# Minibinder design against a Parcubacteria inorganic pyrophosphatase

The target is an inorganic pyrophosphatase from the unclassified Parcubacteria group.

Target sequence: MDYSKLKIGDKTPDIIFALIEIPRGSSNKYEFDLQYETIRLDRVLHSAVYYPGDYGLVPETISDDGDPADILVIISHKTFPGCLLRVKPIGLLLMEDGGKKDFKILGVAYDDPVYTNINSYNDLPNHLIKQVVNFFETYKVLEGKTTKVLGWEDAITAKEYIQKVHNKYLQSRNKP

Starting binder sequence: QPLASDEAVRRAASALRFFLPPPGPGPLSPEELEAEARAIRKRPFARQFSDEDVLRIARALREN

A model of the two together, with the target as the first chain:
């Protein structure tokens, strides 16, 4: 897979592409490896937990840590590592990992008709949202790492975040 | 367990800083503090916080 050909999409930030790395229900932390140009197992999670949605990255973005922006996608049927899909952003999880900002975009699969009328994280079942928070607060505990969920922001803020991290990517391509 | 410590307040302020305009110059007036607190109060992120904690966040935004 040639990652450099992946685009964020021409309807950004209202509809964006996500490259899925980790399907829902997995305790394997898969990551796209730029050196090998394939999906690599980074590690098996140390805690007896699993990803509560399909998790991956947004092409053509740079977050504060220099990596592409992270996204969790709610979809009726889990995908697979390397799947590219259209996502409607519905919220932003504000959190920290090791004291550094580590925001997670929350979205629904645009091409999943079950979620057509979901426009905000508040439209999802409350317990699902609590599971997402609980997962990200706890999944690294047995790895000796501290994560802290600070709260949620809405879809408008998620789209603003997407635009900012995409603009940072565009600026990095224009620097000498 | 929101905002139990000054460190937690600073973390909340830092997270919101990404989306807020830069703070204006000069000392905080009571009116400016209340205006900033009202803007923060409207955000979904702030729904988990008491009015007192929102004021703590507003003050912390000015310290940066």
């Amino acid at each position: 897979m040639d990652y450099s050909k992946l685009k964020i999409g021409d309807k950004t930030p209202d509809i964006i592409f996500a490259l899925i790395e980790i399907p829902r229900g997995s305790s394997n932390k898969y990551e796209f490896d730029l050196q090998y140009e394939t999906i690599r197992l980074d590690r098996v999670l140390h805690s007896a937990v699993y990803y509560p949605g399909d998790y991956g990255l947004v092409p053509e973005t740079i977050s504060d840590d220099g990596d592409p922006a992270d996204i969790l996608v709610i979809i009726s049927h889990k995908t697979f590592p390397g799947c590219l899909l259209r996502v409607k952003p519905i919220g932003l999880l504000l959190m920290e990992d090791g004291g550094k900002k580590d925001f997670k975009i929350l979205g629904v699969a645009y091409d999943d008709p079950v979620y057509t009328n979901i426009n905000s994280y508040n439209d999802l079942p409350n317990h699902l949202i609590k599971q997402v928070v609980n997962f990200f607060e706890t999944y690294k505990v047995l790895e000796g790492k501290t994560t802290k969920v600070l709260g949620w922001e809405d879809a408008i803020t998620a789209k603003e975040y997407i635009q900012k991290v995409h603009n940072k990517y565009l600026q990095s391509r224009n620097k000498p | 367990q929101p905002l139990a410590s000054d460190e937690a307040v600073r973390r909340a302020a830092s997270a919101l800083r990404f989306f807020l305009p830069p703070p204006g110059p000069g000392p905080l007036s009571p009116e400016e503090l209340e205006a900033e607190a009202r803007a923060i109060r409207k955000r979904p992120f702030a729904r988990q916080f008491s009015d007192e904690d929102v004021l703590r966040i507003a003050r912390a935004l000015r310290e940066n």

All structures and changes in binding described here are computational predictions, and none was observed experimentally.

## Helix 1 and the approach to helix 3

Step 1 introduced L3R/L16F/F18L into the starting binder, the initial parent. L3, in a loop, had no lasting contact with the target, and L16, in helix 1, only grazed the target's E153. F18, also in helix 1, lay against the target's F103, Y161 and K164, with a backbone hydrogen bond to K164. Predicted affinity decreased sharply. The variant could not be placed reliably on the target, and the loss could not be traced to a single mutation.

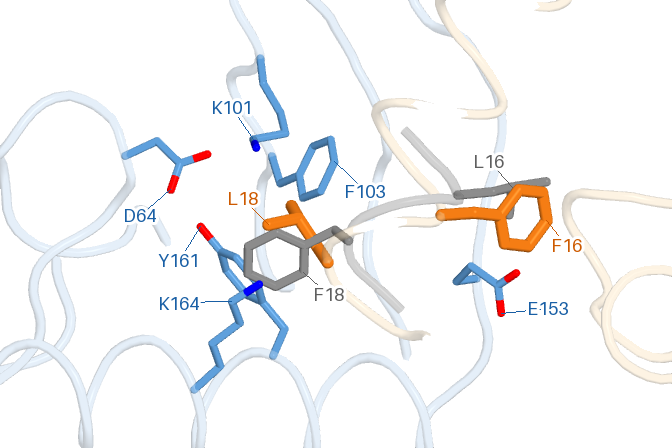
F18L and L16F are shown near the target's F103, E153, Y161 and K164, with old side chains in gray, new ones in orange and target residues in blue. Here and below, any dashes link polar atoms that lie close in one sampled model; a bond that most other predictions lack is treated as absent in the text.

Step 2 combined F18Y with R43N/P44Y. The binder's R43, in the loop before helix 3, rested against the target's E153, forming a salt bridge with it and a hydrogen bond with T157. P44, in helix 3, touched the target's D154. The set was predicted to be strongly deleterious, and no dependable bound structure emerged. Removing a charge pair or replacing a rigid proline could have contributed, as could the hydroxyl added at position 18.

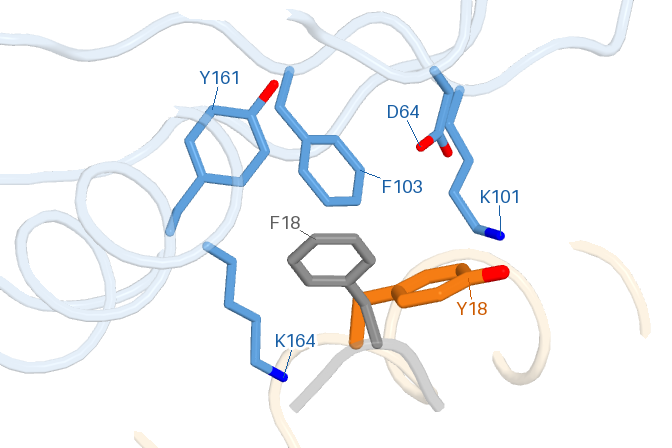
F18Y is shown with the variant laid onto the parent's pose, near the target's K101, F103, Y161 and K164.

Step 3 paired F18Y with A15I and R43V. The binder's A15, in helix 1, touched the target's F103, which F18 also contacted, while R43 held the salt bridge to E153. This variant was predicted to bind much more weakly. Its position on the target was uncertain. Isoleucine and valine both branch close to the backbone and can be awkward to accommodate, but neither was tested alone.

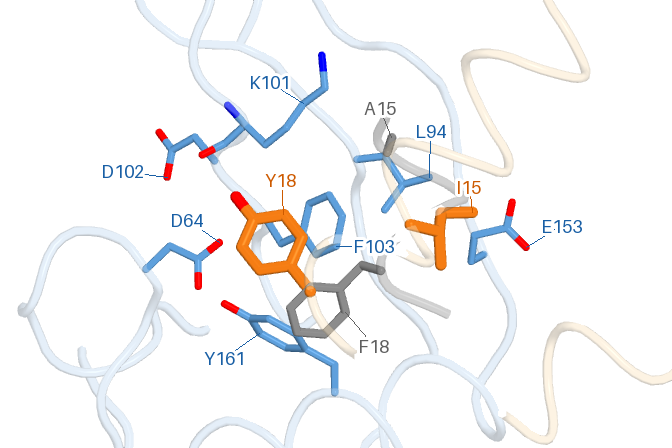
F18Y and A15I are shown near the target's L94, K101, F103 and Y161.

Step 4 made A15I/L16M/Q48F. Besides the binder's A15 and L16, it altered Q48 in helix 3, which hydrogen-bonded to the backbone of the target's L150. The combination was expected to reduce affinity greatly, and it yielded no credible complex. A phenylalanine side chain cannot make glutamine's hydrogen bond, which offered one possible explanation.

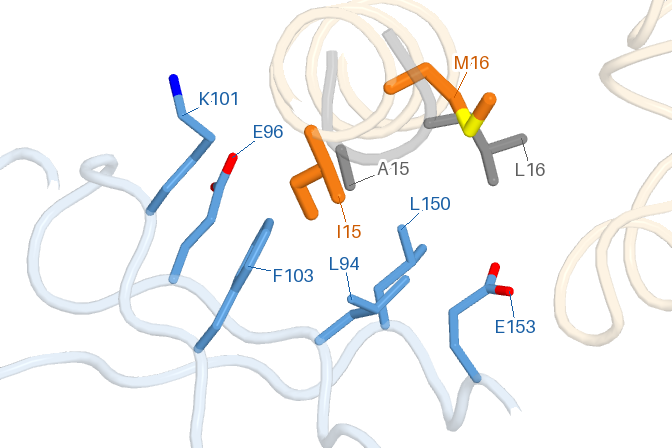
A15I and L16M are shown near the target's L94, F103, L150 and E153.

## The rim and the surface around the target's F103

Step 5 tested R47Q in helix 3, where the arginine merely brushed the target's N122. The mutation was predicted to be neutral and was not kept. Glutamine made no persistent contact, suggesting that the original touch contributed little.

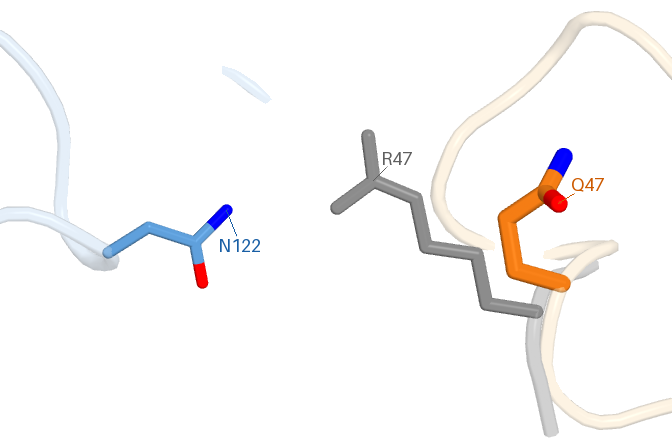
R47Q is shown beside the target's N122.

In step 6, F18E put a negative charge in place of the ring that lay against the target's F103, Y161 and K164. The change was predicted to be tolerated, with no clear gain, so the parent stayed the same. E18 gave up the ring's contacts and formed a salt bridge with the target's K101, while approaching the like-charged D64. The new attraction may have roughly balanced the lost packing and the repulsion.

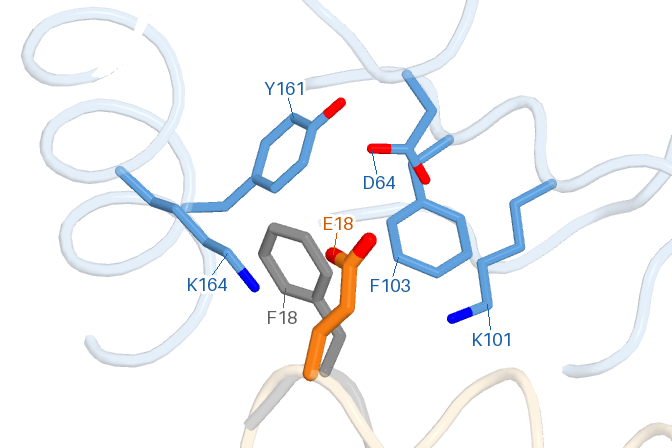
F18E is shown among the target's D64, K101, F103, Y161 and K164.

Step 7 tried F19Y in helix 1. The phenylalanine nestled among the target's L92, F103, T157, E160 and Y161. Adding the hydroxyl was predicted to be highly damaging, and no trustworthy binding arrangement was found. Because this was a single mutation, it suggested a closely fitted, largely nonpolar site with little tolerance for a polar group.

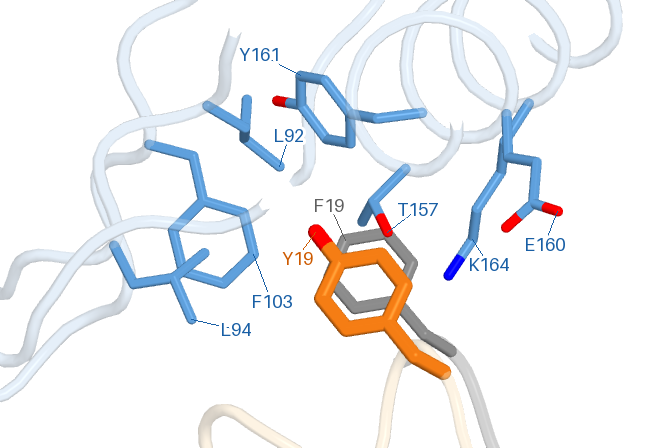
F19Y is shown with the target's L92, L94, F103, T157, E160 and Y161.

Step 8 brought together R11W/A15L/R43K. The binder's R11, in helix 1, lay along the target's E96 and formed a salt bridge with it. A15 touched the target's F103, and R43 paired with E153. Predicted affinity fell steeply. With no reliable complex to inspect, it was unclear whether the bulky tryptophan, the leucine, the shorter lysine or their combination was responsible.

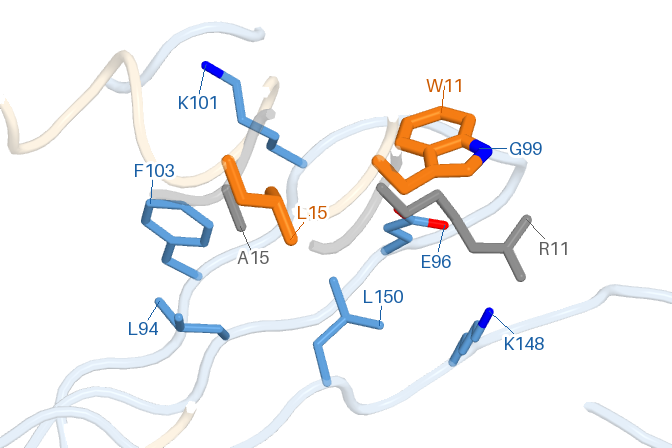
R11W and A15L are shown near the target's L94, E96, F103, K148 and L150.

Step 9 made R47W, again replacing the binder arginine that grazed the target's N122. The variant was predicted to bind far more weakly and could not be positioned with confidence. The arginine's faint contact did not explain this. Since glutamine had been tolerated, the cause was more plausibly tryptophan's bulk or its effect on helix 3.

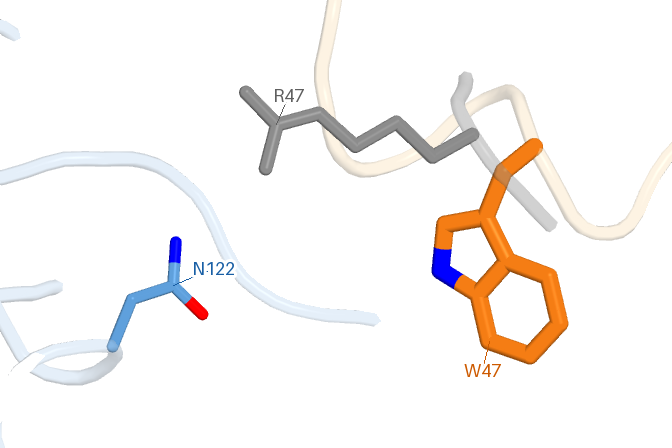
R47W is shown beside the target's N122.

## The target's strands and the adjoining surface

Step 10 introduced A15L/E36L/F45W. A15 touched only the target's F103, and E36, in helix 2, had no regular target contact. F45, in helix 3, lay over the target's L94, L150, G151 and E153, with a backbone-to-backbone hydrogen bond to W152. Together the mutations were expected to enhance affinity greatly, and this variant became the parent.

L15 reached the target's L94, M95, E96, K101, F103 and L150. W45 covered L150, G151 and E153 and hydrogen-bonded to E153, though the L94 contact and the bond to W152 were gone. L36 stayed away from the target. Elsewhere, the binder's R10 gained a salt bridge to the target's E96, and its A12 and F49 settled against L150. The binder's F19, R43 and P44 lost their packing with the target's Y161, E153 and D154, respectively.

Fuller coverage of the hydrophobic strand surface was a likely reason for the gain, although no mutation could be credited individually. The result also showed that A15L, part of the damaging set in step 8, could be accommodated.

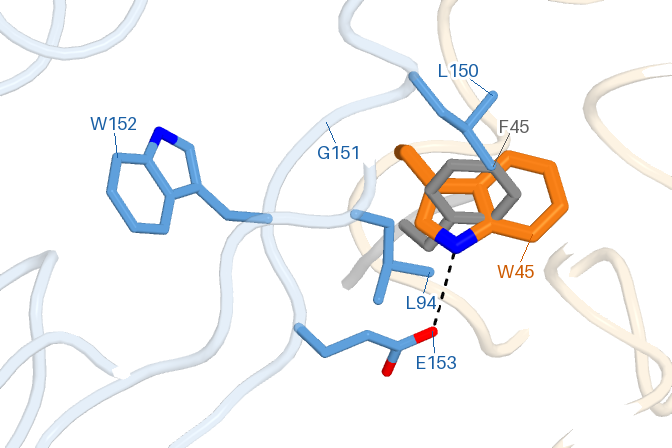
F45W is shown against the target's L94, L150, G151, W152 and E153.

Step 11 applied P44N to the new parent, in which the proline rested on the target's E153. It was predicted to be strongly deleterious. N44 hydrogen-bonded to the target's Y121, and the binder's R43 regained packing with E153, but W45 lost its own packing there. Proline may have held the beginning of helix 3 in a shape that seated the tryptophan, a role the new hydrogen bond could not replace.

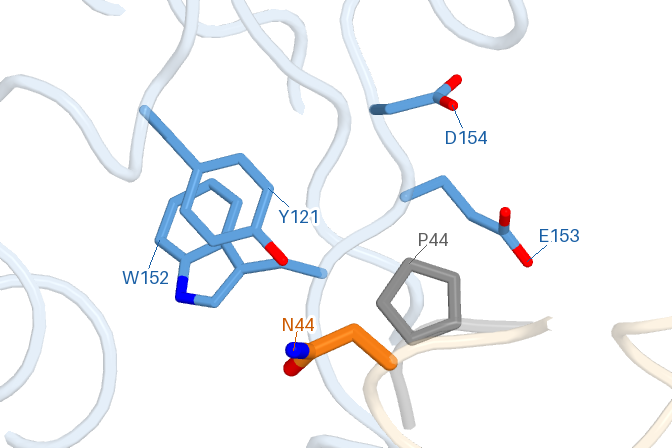
P44N is shown near the target's Y121, W152, E153 and D154.

Step 12 shortened a helix 1 side chain with R11A. In this parent, R11 stretched along the target's E96 and K148 and formed a salt bridge with E96. A large decrease in affinity was predicted. Alanine scarcely reached E96, and the neighboring binder residue R10 also lost its salt bridge to it. The truncation probably left this edge of the interface poorly filled and loosely anchored.

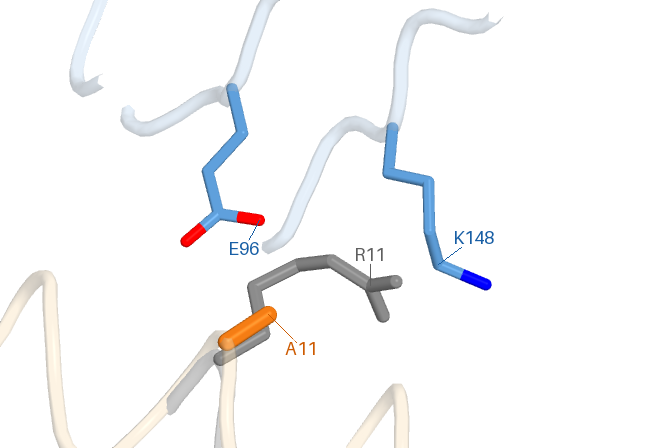
R11A is shown beside the target's E96 and K148.

Step 13 changed helix 1 with R10K/F18W/F19H. R10 paired with the target's E96. F18 contacted the target's K101, F103, Y161 and K164, and F19 sat against L92, L94, F103 and T157. The variant was predicted to bind much more weakly.

K10 made no sustained contact. W18 lay against the target's L92, F103, T157 and Y161, without the backbone bond to K164. H19 kept T157 and hydrogen-bonded to E160, but left the leucines and F103. A polar ring at position 19 may have been costly, as with F19Y, though the other mutations could have shared the blame.

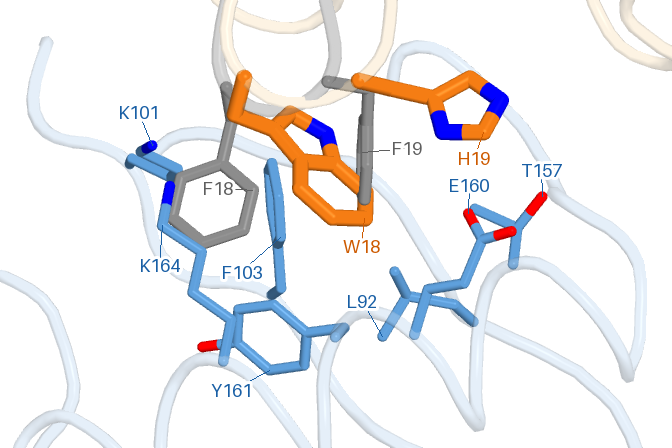
F18W and F19H are shown among the target's L92, F103, T157, E160, Y161 and K164.

Step 14 tested R11L, again replacing the binder arginine that paired with the target's E96 and lay along K148. Predicted affinity was essentially unchanged, and the mutation was not carried forward. Leucine lost the salt bridge but kept contact with both residues and added the target's L150, while the binder's S14 gained a hydrogen bond to E96. Compared with alanine, this suggested that a side chain large enough to cover the surface could make up for the missing charge.

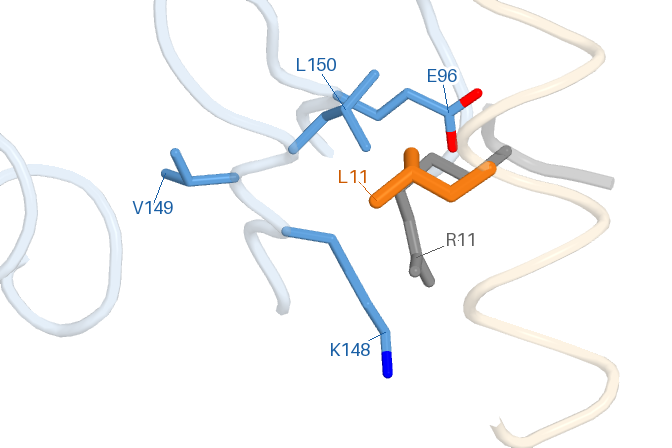
R11L is shown against the target's E96, K148, V149 and L150.

Step 15 made F19Q/P44V/F49M. The binder's F19 occupied the site by the target's L92, L94, F103 and T157, and P44 touched E153. F49, in the loop after helix 3, leaned on the target's L150. The set was predicted to be severely damaging, and its binding mode remained unresolved. This agreed with the earlier sensitivity of positions 19 and 44, without separating their effects from that of F49M.

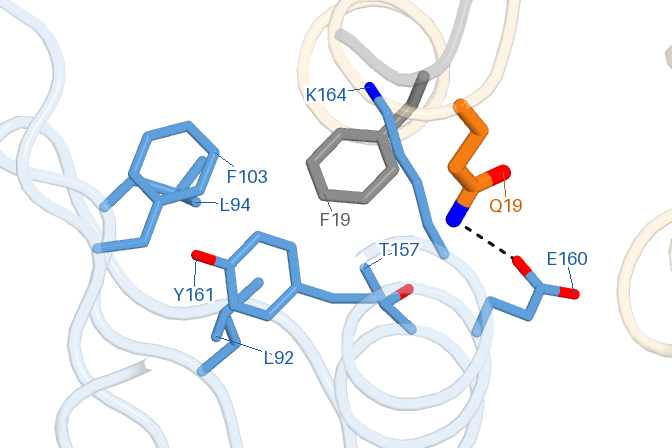
F19Q is shown near the target's L92, L94, F103, T157 and Y161.

## Helix 1 edges and the helix 3 contact

Step 16 revisited F18E, now in the parent carrying A15L/E36L/F45W. Here F18 touched the target's K101, F103, Y161 and K164 and made a backbone hydrogen bond to K164. The mutation was predicted to be beneficial, and the variant became the parent.

E18 formed salt bridges with both K101 and K164 while preserving the backbone bond and the packing against F103, Y161 and K164. The target's D64 was still close, but the lysines apparently outweighed its repulsion. In step 6, glutamate had reached only K101, so the intervening mutations may have seated helix 1 in a way that suited it better.

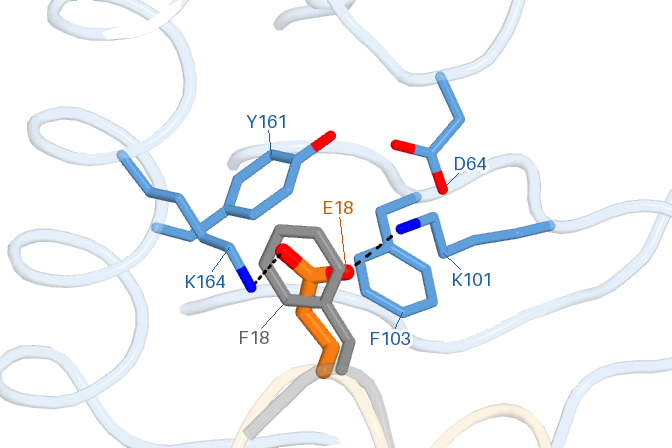
F18E is shown with the target's D64, K101, F103, Y161 and K164.

Step 17 repeated R11A in the parent containing E18, where R11 still contacted the target's K148 and paired with E96. The mutation was expected to reduce affinity, though less severely than in step 12. Alanine again made only a glancing contact with E96. This time the binder's R10 kept its salt bridge, which may have softened the loss.

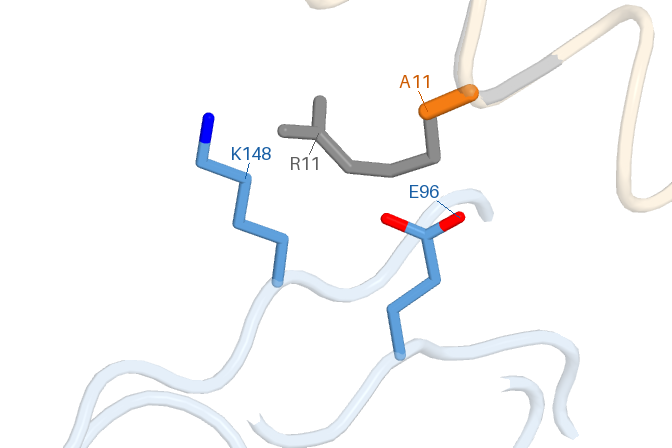
R11A is shown near the target's E96 and K148.

Step 18 combined E18M/P25Y/W45F. The binder's E18 bridged the target's K101 and K164, and P25 sat in a loop without stable target contact. W45 covered the target's L150, G151 and E153 and hydrogen-bonded to E153. Predicted affinity decreased greatly, and no convincing complex was obtained. Methionine could not form the salt bridges, nor phenylalanine the side-chain hydrogen bond, but a change in the loop's shape may also have mattered.

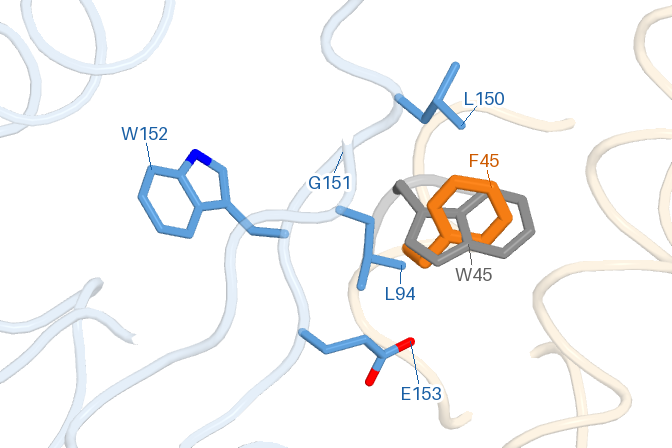
W45F is shown near the target's L94, L150, G151, W152 and E153.

## The resulting interface

The best design was the variant from step 16, carrying A15L/F18E/E36L/F45W. It was predicted to bind much more tightly than the starting binder, with a confidently modelled interface.

Final binder sequence: QPLASDEAVRRAASLLREFLPPPGPGPLSPEELEALARAIRKRPWARQFSDEDVLRIARALREN

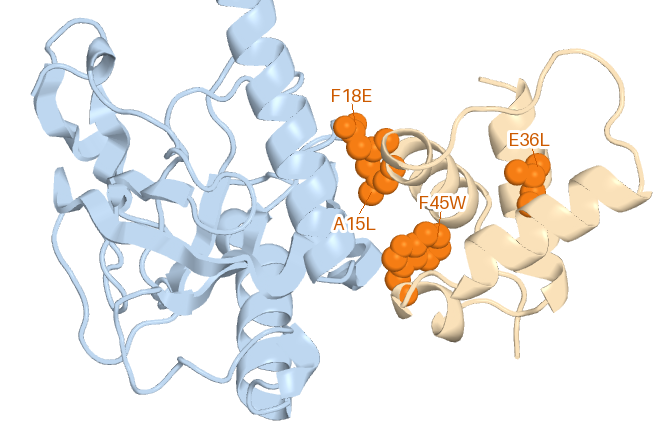
The whole final complex is shown with the target in pale blue, the binder in pale orange and the side chains that differ from the start as orange spheres.

The predictions favored hydrophobic coverage of the target's L92, L94, F103 and L150. The binder's L15 and F19 supplied the center of it, with A12, W45 and F49 gathered around L150. Leucine at 15 and tryptophan at 45 were favored as part of a set that also included the noncontacting L36. Position 19 appeared to need phenylalanine's nonpolar ring, since every variant with a more polar residue there fared much worse.

At the edges, the predictions favored glutamate at binder position 18, between the target's K101 and K164, once the step 10 mutations were present. Position 11 needed enough side chain to cover the target's E96 and K148, and either arginine or leucine served. Proline was preferred at 44. The binder's R10 and R43 paired with the target's E96 and E153, and Q48 bonded to the L150 backbone, but none of these was mutated alone, so their individual importance remained uncertain.

The predictions argued against alanine at binder position 11, polar groups at 19, replacing the proline at 44 and placing tryptophan at 47. They also favored retesting neutral mutations after the interface changed, as F18E gave a predicted benefit only in the later parent.